Substitutions in a Nanobody Against a Plant 14-3-3 Protein

A tyrosine beside a short loop marks the otherwise helical site on this target, a 14-3-3 domain-containing protein from malvids. Every structure here is computed, and every gain, loss or tie is an estimate rather than a measurement.

Target: MDIANAELAPTHPIRLGLALNFSVFYYEILNSPDRACSLAKQAFDDAIAELDTLGEESYKDSTLIMQLLRDNLTLWTSDMQDDAADEEIKEESAPKPAEEQQ

Starting nanobody: QVQLVESGGGLVRTGGSLRLSCAASGSSSSYGITKWYRQAPGLQREWIATILNPRLIVYASSVEGRFTGSRENEETVYLYLNNLEPEDTAVYYCEVIIPGEGRSYWGQGTQVTVSS

Structure prediction before any mutation:
Amino acid sequence: MDIANAELAPTHPIRLGLALNFSVFYYEILNSPDRACSLAKQAFDDAIAELDTLGEESYKDSTLIMQLLRDNLTLWTSDMQDDAADEEIKEESAPKPAEEQQ
Amino acid sequence: QVQLVESGGGLVRTGGSLRLSCAASGSSSSYGITKWYRQAPGLQREWIATILNPRLIVYASSVEGRFTGSRENEETVYLYLNNLEPEDTAVYYCEVIIPGEGRSYWGQGTQVTVSS
Repeated sequence: MDIANAELAPTHPIRLGLALNFSVFYYEILNSPDRACSLAKQAFDDAIAELDTLGEESYKDSTLIMQLLRDNLTLWTSDMQDDAADEEIKEESAPKPAEEQQ
Repeated sequence: QVQLVESGGGLVRTGGSLRLSCAASGSSSSYGITKWYRQAPGLQREWIATILNPRLIVYASSVEGRFTGSRENEETVYLYLNNLEPEDTAVYYCEVIIPGEGRSYWGQGTQVTVSS
């Protein structure tokens, strides 16, 4: 994380991808949804602030990862807050990185 | 060389709705990022929405729930303005960011006026 942050723009797919993977690790493995959301939100917000740094060759990957960060944030925030029984919890209970197949 | 044309502004009564459009022409069929702003008289320009792709749209809290963005195609995005109030009176601008160019393009703006 720190090396990627120092060398890569916030919109770079490697930087975004690492943030996504670490946020899922915090959520799924460390059972730390607050840290997971904080990491995902920071990466998303930093990228939003510098969209003019998107590269022509990587922007599809970058925007896809940003979408996944946002989707996870939406799901995780709903799960942490008052998820009433009438708003069913999705059976896709664990968000996944794009490449995770298990 | 991207040319942007905003349209859809006009005079509407409180509670009314408008659909703004931002149409880009020129350089390529590359997917551009579209941002919407507004500027009321005497105030600073306010960001209101960013459309990165058809599924990823971000809104300012001041308009979330009332305004909806959508991408019609590679050249045109819409901003639906619902439940308009006099405070929404402003010139609305779109900005398009083309990946790889390191700059952005702006339209001339379209006036929205909400009457009591």

Numbering is sequential along each chain and follows no antibody scheme. All substitutions are in the binder. Each variant is made from and compared with the running best, initially the starting nanobody.

1. Problem: Make a call on isoleucine in place of Leu56 in CDR2: keep, cut or indifferent? Solution: Cut; predicted binding worsens. Leucine lies against target Phe44, Met66, Gln67 and Arg70, whereas isoleucine loses Arg70. Binder Leu52 also trades target Ile48 for Thr63. Branching closer to the backbone probably suits this partly hydrophobic surface less well.

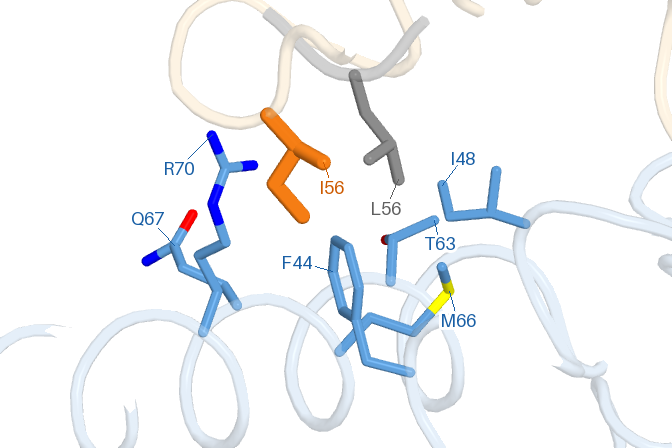
Isoleucine in place of Leu56 near target Phe44, Met66, Gln67 and Arg70, with the old side chain gray, the new one orange and target residues blue. Only one of the repeated predictions is pictured each time, with dashes for its possible hydrogen bonds; the text follows the consensus of the predictions, so the two can differ.

2. Problem: Predict the effect of serine in place of Thr50 in CDR2 on complex formation. Solution: It is predicted to be essentially unaffected. Threonine only grazes target Leu51 and serine makes no lasting contact, so the missing methyl group apparently contributes little. Thr50 stays.

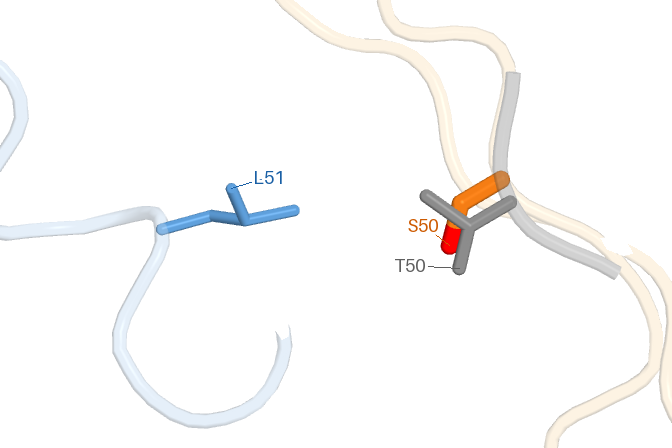
Serine in place of Thr50, with target Leu51.

3. Problem: Does arginine in place of Gly32 in CDR1 impair binding? Solution: No, predicted binding improves, and this variant becomes the running best. Glycine has no stable contact, and arginine merely brushes target Tyr59. However, neighbouring binder Tyr31 gains target Glu56 and Lys60, while binder Leu52 loses target Ile48. Replacing a flexible glycine may help position the loop.

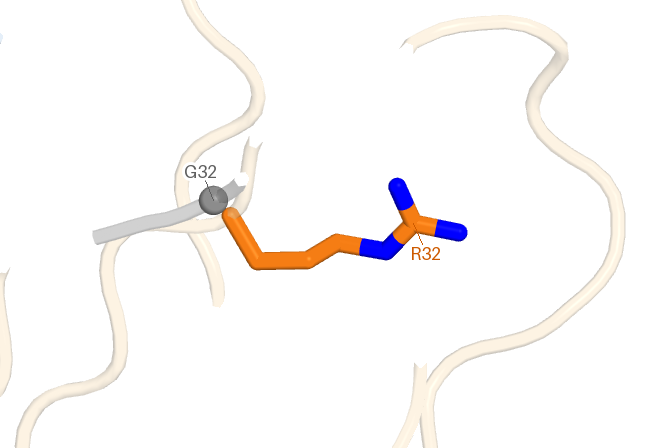
Arginine in place of Gly32, with no target residue near enough to draw.

4. Problem: Should the variant with threonine in place of Gly100 in CDR3 bind worse than the running best? Solution: Yes, it is predicted to bind far worse. Glycine forms a backbone-to-backbone hydrogen bond with Leu54 in the target's loop. The variant cannot be placed reliably, so its contacts are unknown. A side chain branching beside the backbone may hinder this close approach.

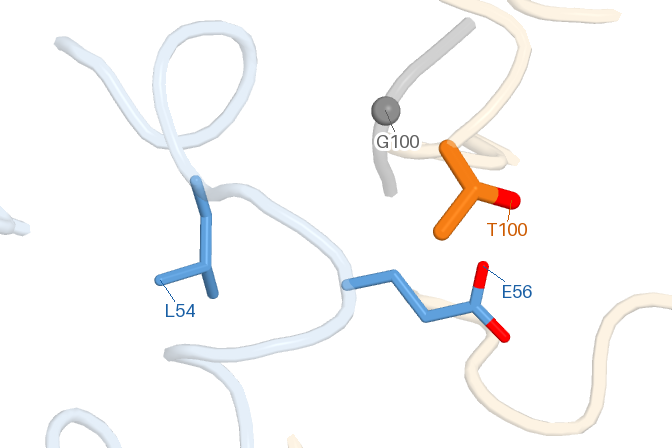
Threonine in place of Gly100, overlaid on the earlier design's pose, with target Leu54 and Glu56.

5. Problem: How does lysine in place of Arg55 in CDR2 alter recognition of the target? Solution: Predicted recognition is about the same. Both long, positive side chains only skim target Gln67, so the exchange seems to disturb little. Arg55 stays.

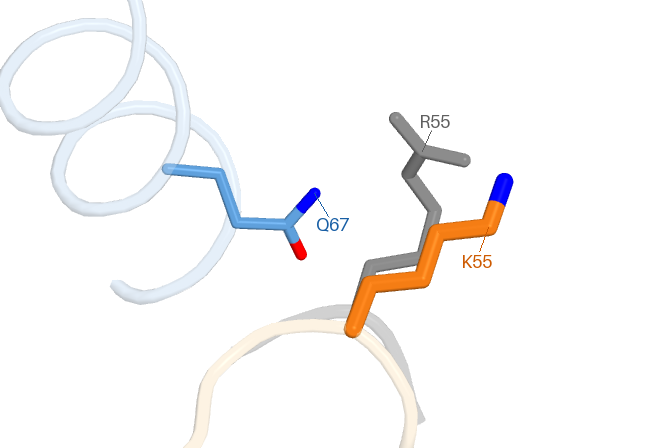
Lysine in place of Arg55, with target Gln67.

6. Problem: Where does the variant with valine in place of Ile57 in CDR2 land relative to the running best? Solution: On par in predicted binding. Both residues hydrogen-bond to target Arg70 through their backbone, which a slightly shorter side chain need not affect. Ile57 stays.

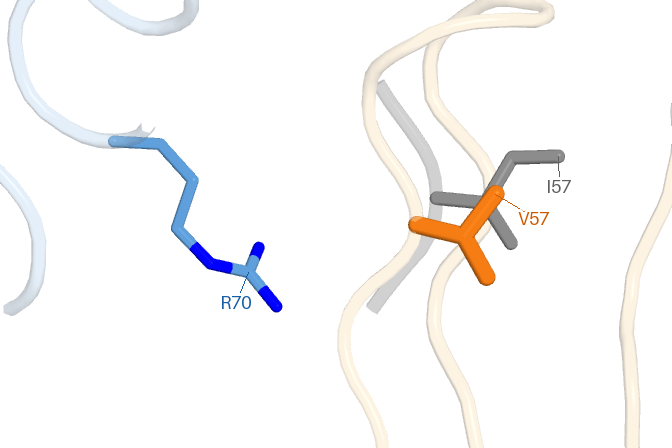
Valine in place of Ile57, with target Arg70.

7. Problem: Keep, cut or indifferent: threonine in place of Asn53 in CDR2? Solution: Keep; predicted binding improves, making this the running best. Asparagine has only glancing contact with target Thr63 and Gln67. Threonine settles against Thr63, which binder Leu52 now reaches too. Its compact, partly polar side chain plausibly fits this helix face more snugly.

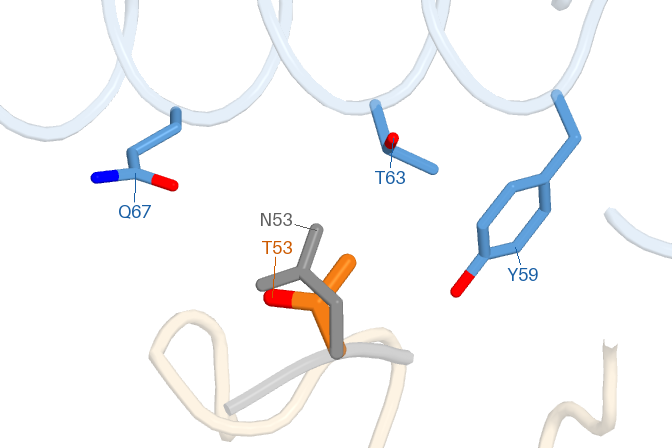
Threonine in place of Asn53, with target Tyr59, Thr63 and Gln67.

8. Problem: Predict the effect on complex formation of isoleucine in place of Leu56 in CDR2, with valine in place of Gly100 and arginine in place of Gly102 in CDR3. Solution: It is predicted to be strongly disfavoured. Ile56 again loses target Arg70. Val100 touches target Glu56 but lacks glycine's bond to Leu54, and Arg102 loses glycine's faint contact with target Asp52. A salt bridge gained between binder Arg55 and target Asp71 does not rescue the variant. Ile56 is already unfavourable alone and valine branches like threonine, but their shares of the loss are unknown.

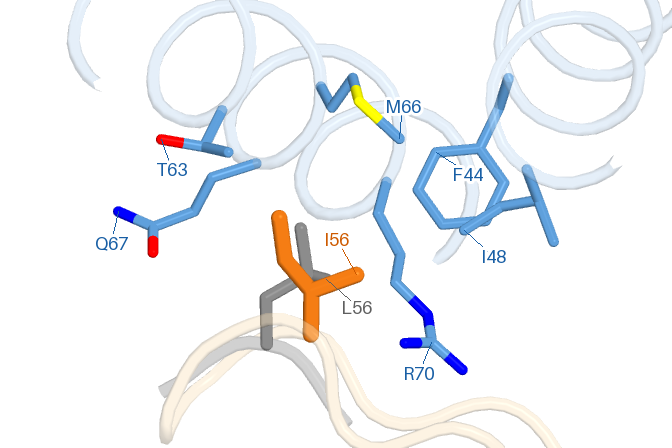
Isoleucine in place of Leu56, with target Phe44, Met66, Gln67 and Arg70.

9. Problem: Do serine in place of Leu52 and leucine in place of Thr53 in CDR2, with asparagine in place of Pro99 in CDR3, impair binding? Solution: Yes, predicted binding is severely impaired. Beforehand, Leu52 rests on target Leu51, Thr63 and Met66, Thr53 on Thr63, and Pro99 on Tyr59. No dependable model of the new complex emerges. Replacing nonpolar side chains with polar ones may be costly, but no single substitution can be blamed.

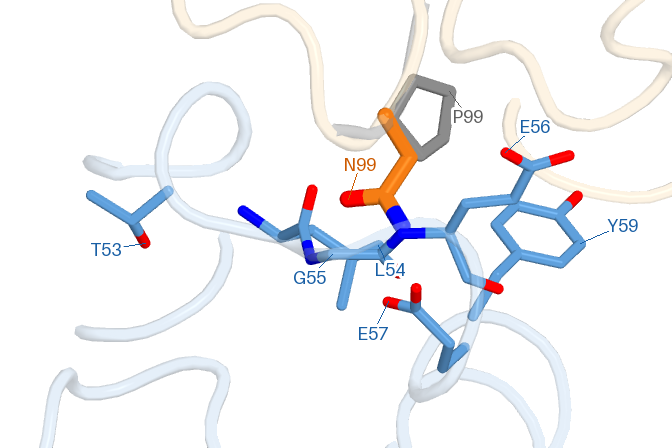
Asparagine in place of Pro99, overlaid on the earlier design's pose, with target Leu54, Gly55, Glu56 and Tyr59.

10. Problem: Should the variant with glutamate in place of Pro54 in CDR2 bind worse than the running best? Solution: No, it is expected to bind about equally. Neither residue holds a target contact, which probably explains the tolerance. Nearby, binder Leu52 exchanges target Thr63 for Ile48, and binder Arg55 settles on target Gln67. Pro54 stays.

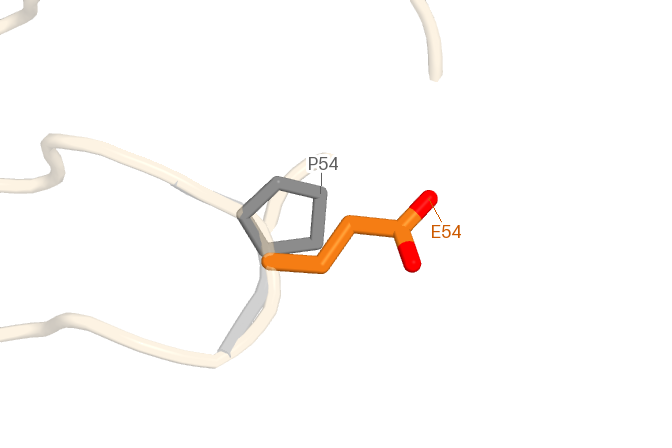
Glutamate in place of Pro54, with no target residue near enough to draw.

11. Problem: How do valine in place of Ile33 in CDR1, leucine in place of Arg55 in CDR2 and asparagine in place of Gly100 in CDR3 alter recognition? Solution: Predicted recognition worsens. Val33 retains target Leu51 and Tyr59, while Leu55 trades a light touch on Gln67 for a backbone bond to Arg70. Asn100 keeps the bond to target Leu54, adds contact with Gly55 and hydrogen-bonds to the Glu56 backbone. Elsewhere, binder Leu52 loses target Met66 and binder Ile97 loses target Leu51. Lost hydrophobic packing may outweigh the added bonds, though the substitutions cannot be separated.

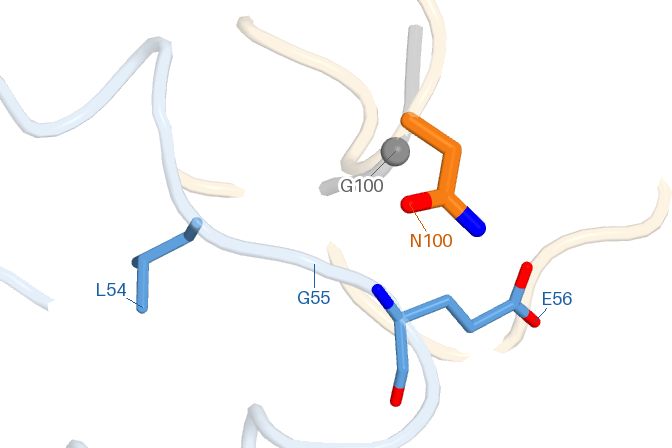
Asparagine in place of Gly100, with target Leu54, Gly55 and Glu56.

12. Problem: Where does the variant with lysine in place of Ser30 in CDR1, glutamate in place of Pro54 in CDR2 and serine in place of Ile97 in CDR3 land? Solution: Above the running best in predicted binding, so all three are carried forward. Lys30 brushes acidic target Glu56, where serine had no lasting contact. Glu54, like proline, stays clear, and Ser97 gives up isoleucine's packing on target Leu51 and Asp52. Binder Arg32 and Arg55 gain backbone bonds to target Tyr59 and Arg70, respectively, while binder Tyr31 and Leu52 lose some packing. These mixed changes do not clearly explain the gain. Glu54 alone is neutral, and neither other substitution is isolated.

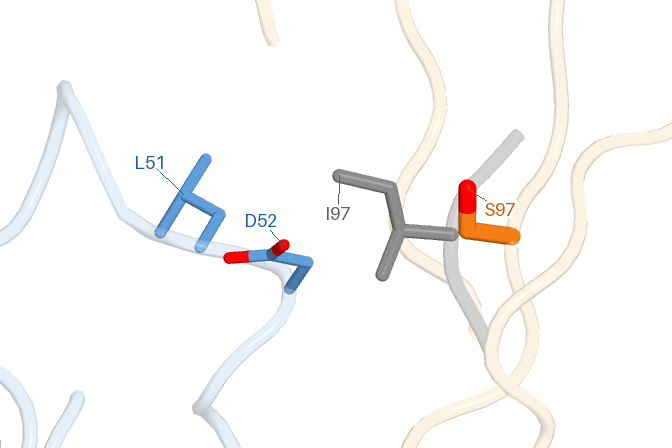
Serine in place of Ile97, with target Leu51 and Asp52.

13. Problem: Make a call on glycine in place of Ser29 in CDR1, with tyrosine in place of both Leu56 and Ile57 in CDR2. Solution: Cut; predicted binding worsens sharply. Gly29 loses serine's slight contact with target Glu56. Tyr56 leaves leucine's partners Phe44, Thr63 and Met66 and hydrogen-bonds to target Asp71, while Tyr57 loses the backbone bond to Arg70. The binder shifts, and its Arg32 and Ile33 let go of target Tyr59. The rings may be too bulky, although neither is tested alone.

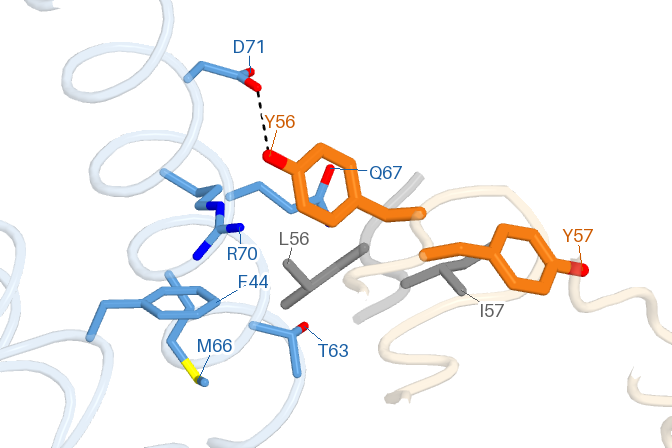
Tyrosine in place of Leu56 and Ile57, with target Phe44, Met66, Arg70 and Asp71.

14. Problem: Predict the effect of valine in place of Thr53 in CDR2 on complex formation. Solution: It is predicted to be disfavoured. Valine keeps target Thr63 and adds Tyr59, but binder Ile33 loses Tyr59 and binder Arg55 loses target Gln67. Because valine resembles threonine in shape, the hydroxyl probably matters, though no hydrogen bond from it is evident.

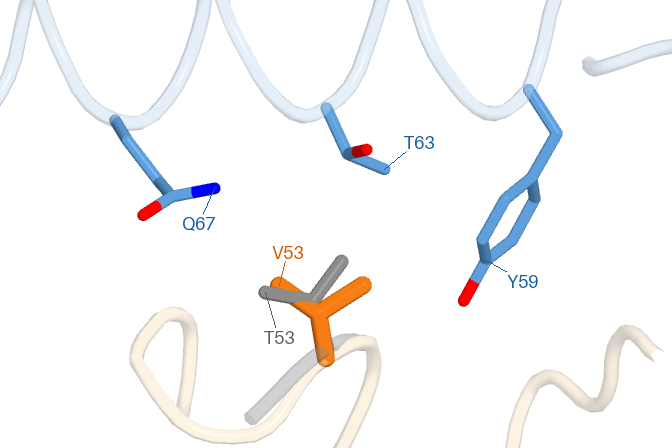
Valine in place of Thr53, with target Tyr59, Thr63 and Gln67.

15. Problem: Does leucine in place of Thr53 in CDR2 impair binding? Solution: Yes, predicted binding falls steeply. Leucine abandons target Thr63, instead leaning on Tyr59 and bonding to it through the backbone. Binder Arg55 again loses target Gln67. Since threonine also surpasses asparagine and valine, this spot seems to need both compact shape and some polarity.

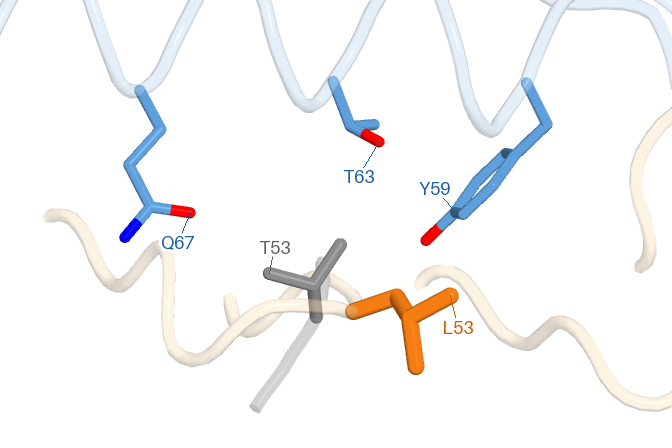
Leucine in place of Thr53, with target Tyr59, Thr63 and Gln67.

16. Problem: Should the variant with phenylalanine in place of Tyr31 in CDR1, plus isoleucine in place of Leu52 and tyrosine in place of Leu56 in CDR2, bind worse? Solution: Yes, far worse by prediction. In the running best, Tyr31 contacts target Glu56 and Tyr59, Leu52 rests on Leu51, and Leu56 covers the patch around Phe44 and Met66. The variant's position is too uncertain to reveal new contacts. Tyr56 again accompanies a large loss, which suggests a poor fit without proving it.

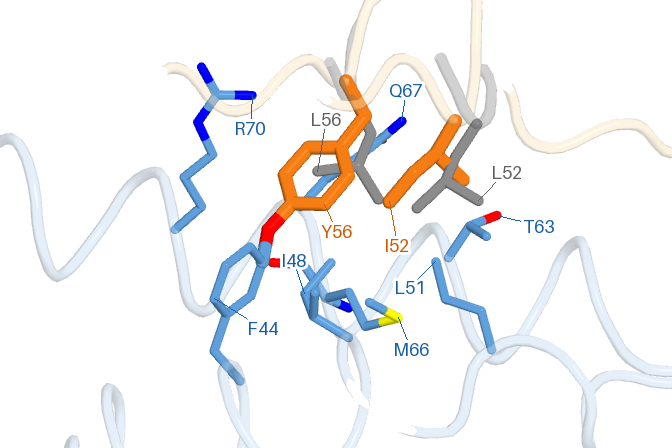
Tyrosine in place of Leu56 and isoleucine in place of Leu52, with target Phe44, Leu51, Met66 and Gln67.

The overall best is variant 12, carrying Lys30, Arg32, Thr53, Glu54 and Ser97. It is predicted to bind far better than the starting nanobody, with a confidently modelled interface.

Final nanobody: QVQLVESGGGLVRTGGSLRLSCAASGSSSKYRITKWYRQAPGLQREWIATILTERLIVYASSVEGRFTGSRENEETVYLYLNNLEPEDTAVYYCEVSIPGEGRSYWGQGTQVTVSS

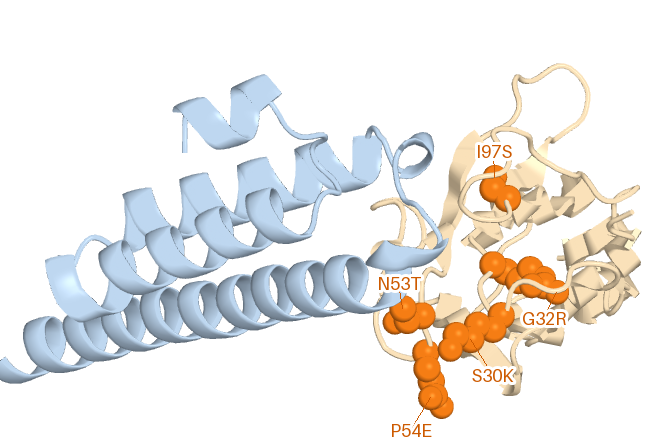
The final complex, with the target pale blue, the binder pale orange and side chains that differ from the start as orange spheres.

For this target, the predictions favour surrounding Tyr59 with the binder's aromatic Tyr31 and nonpolar Ile33 and Pro99, supported by backbone bonds from Arg32 and Leu52. They favour aliphatic side chains on the hydrophobic helix surface: binder Ile33 and Leu52 on target Leu51, Leu56 on Phe44 and Met66, and Val58 on Phe44. Binder position 53 does best with a small, polar threonine against target Thr63. Positions 55 and 57 hold target Arg70 through their backbones and tolerate conservative exchanges, as does position 50, while position 54 accepts a charge.

The predictions argue against isoleucine at binder position 56, valine or leucine at 53, and threonine at 100, where glycine remains the safest choice. Tyrosine at 56 and valine at 100 are also suspect, though both appear only alongside other substitutions.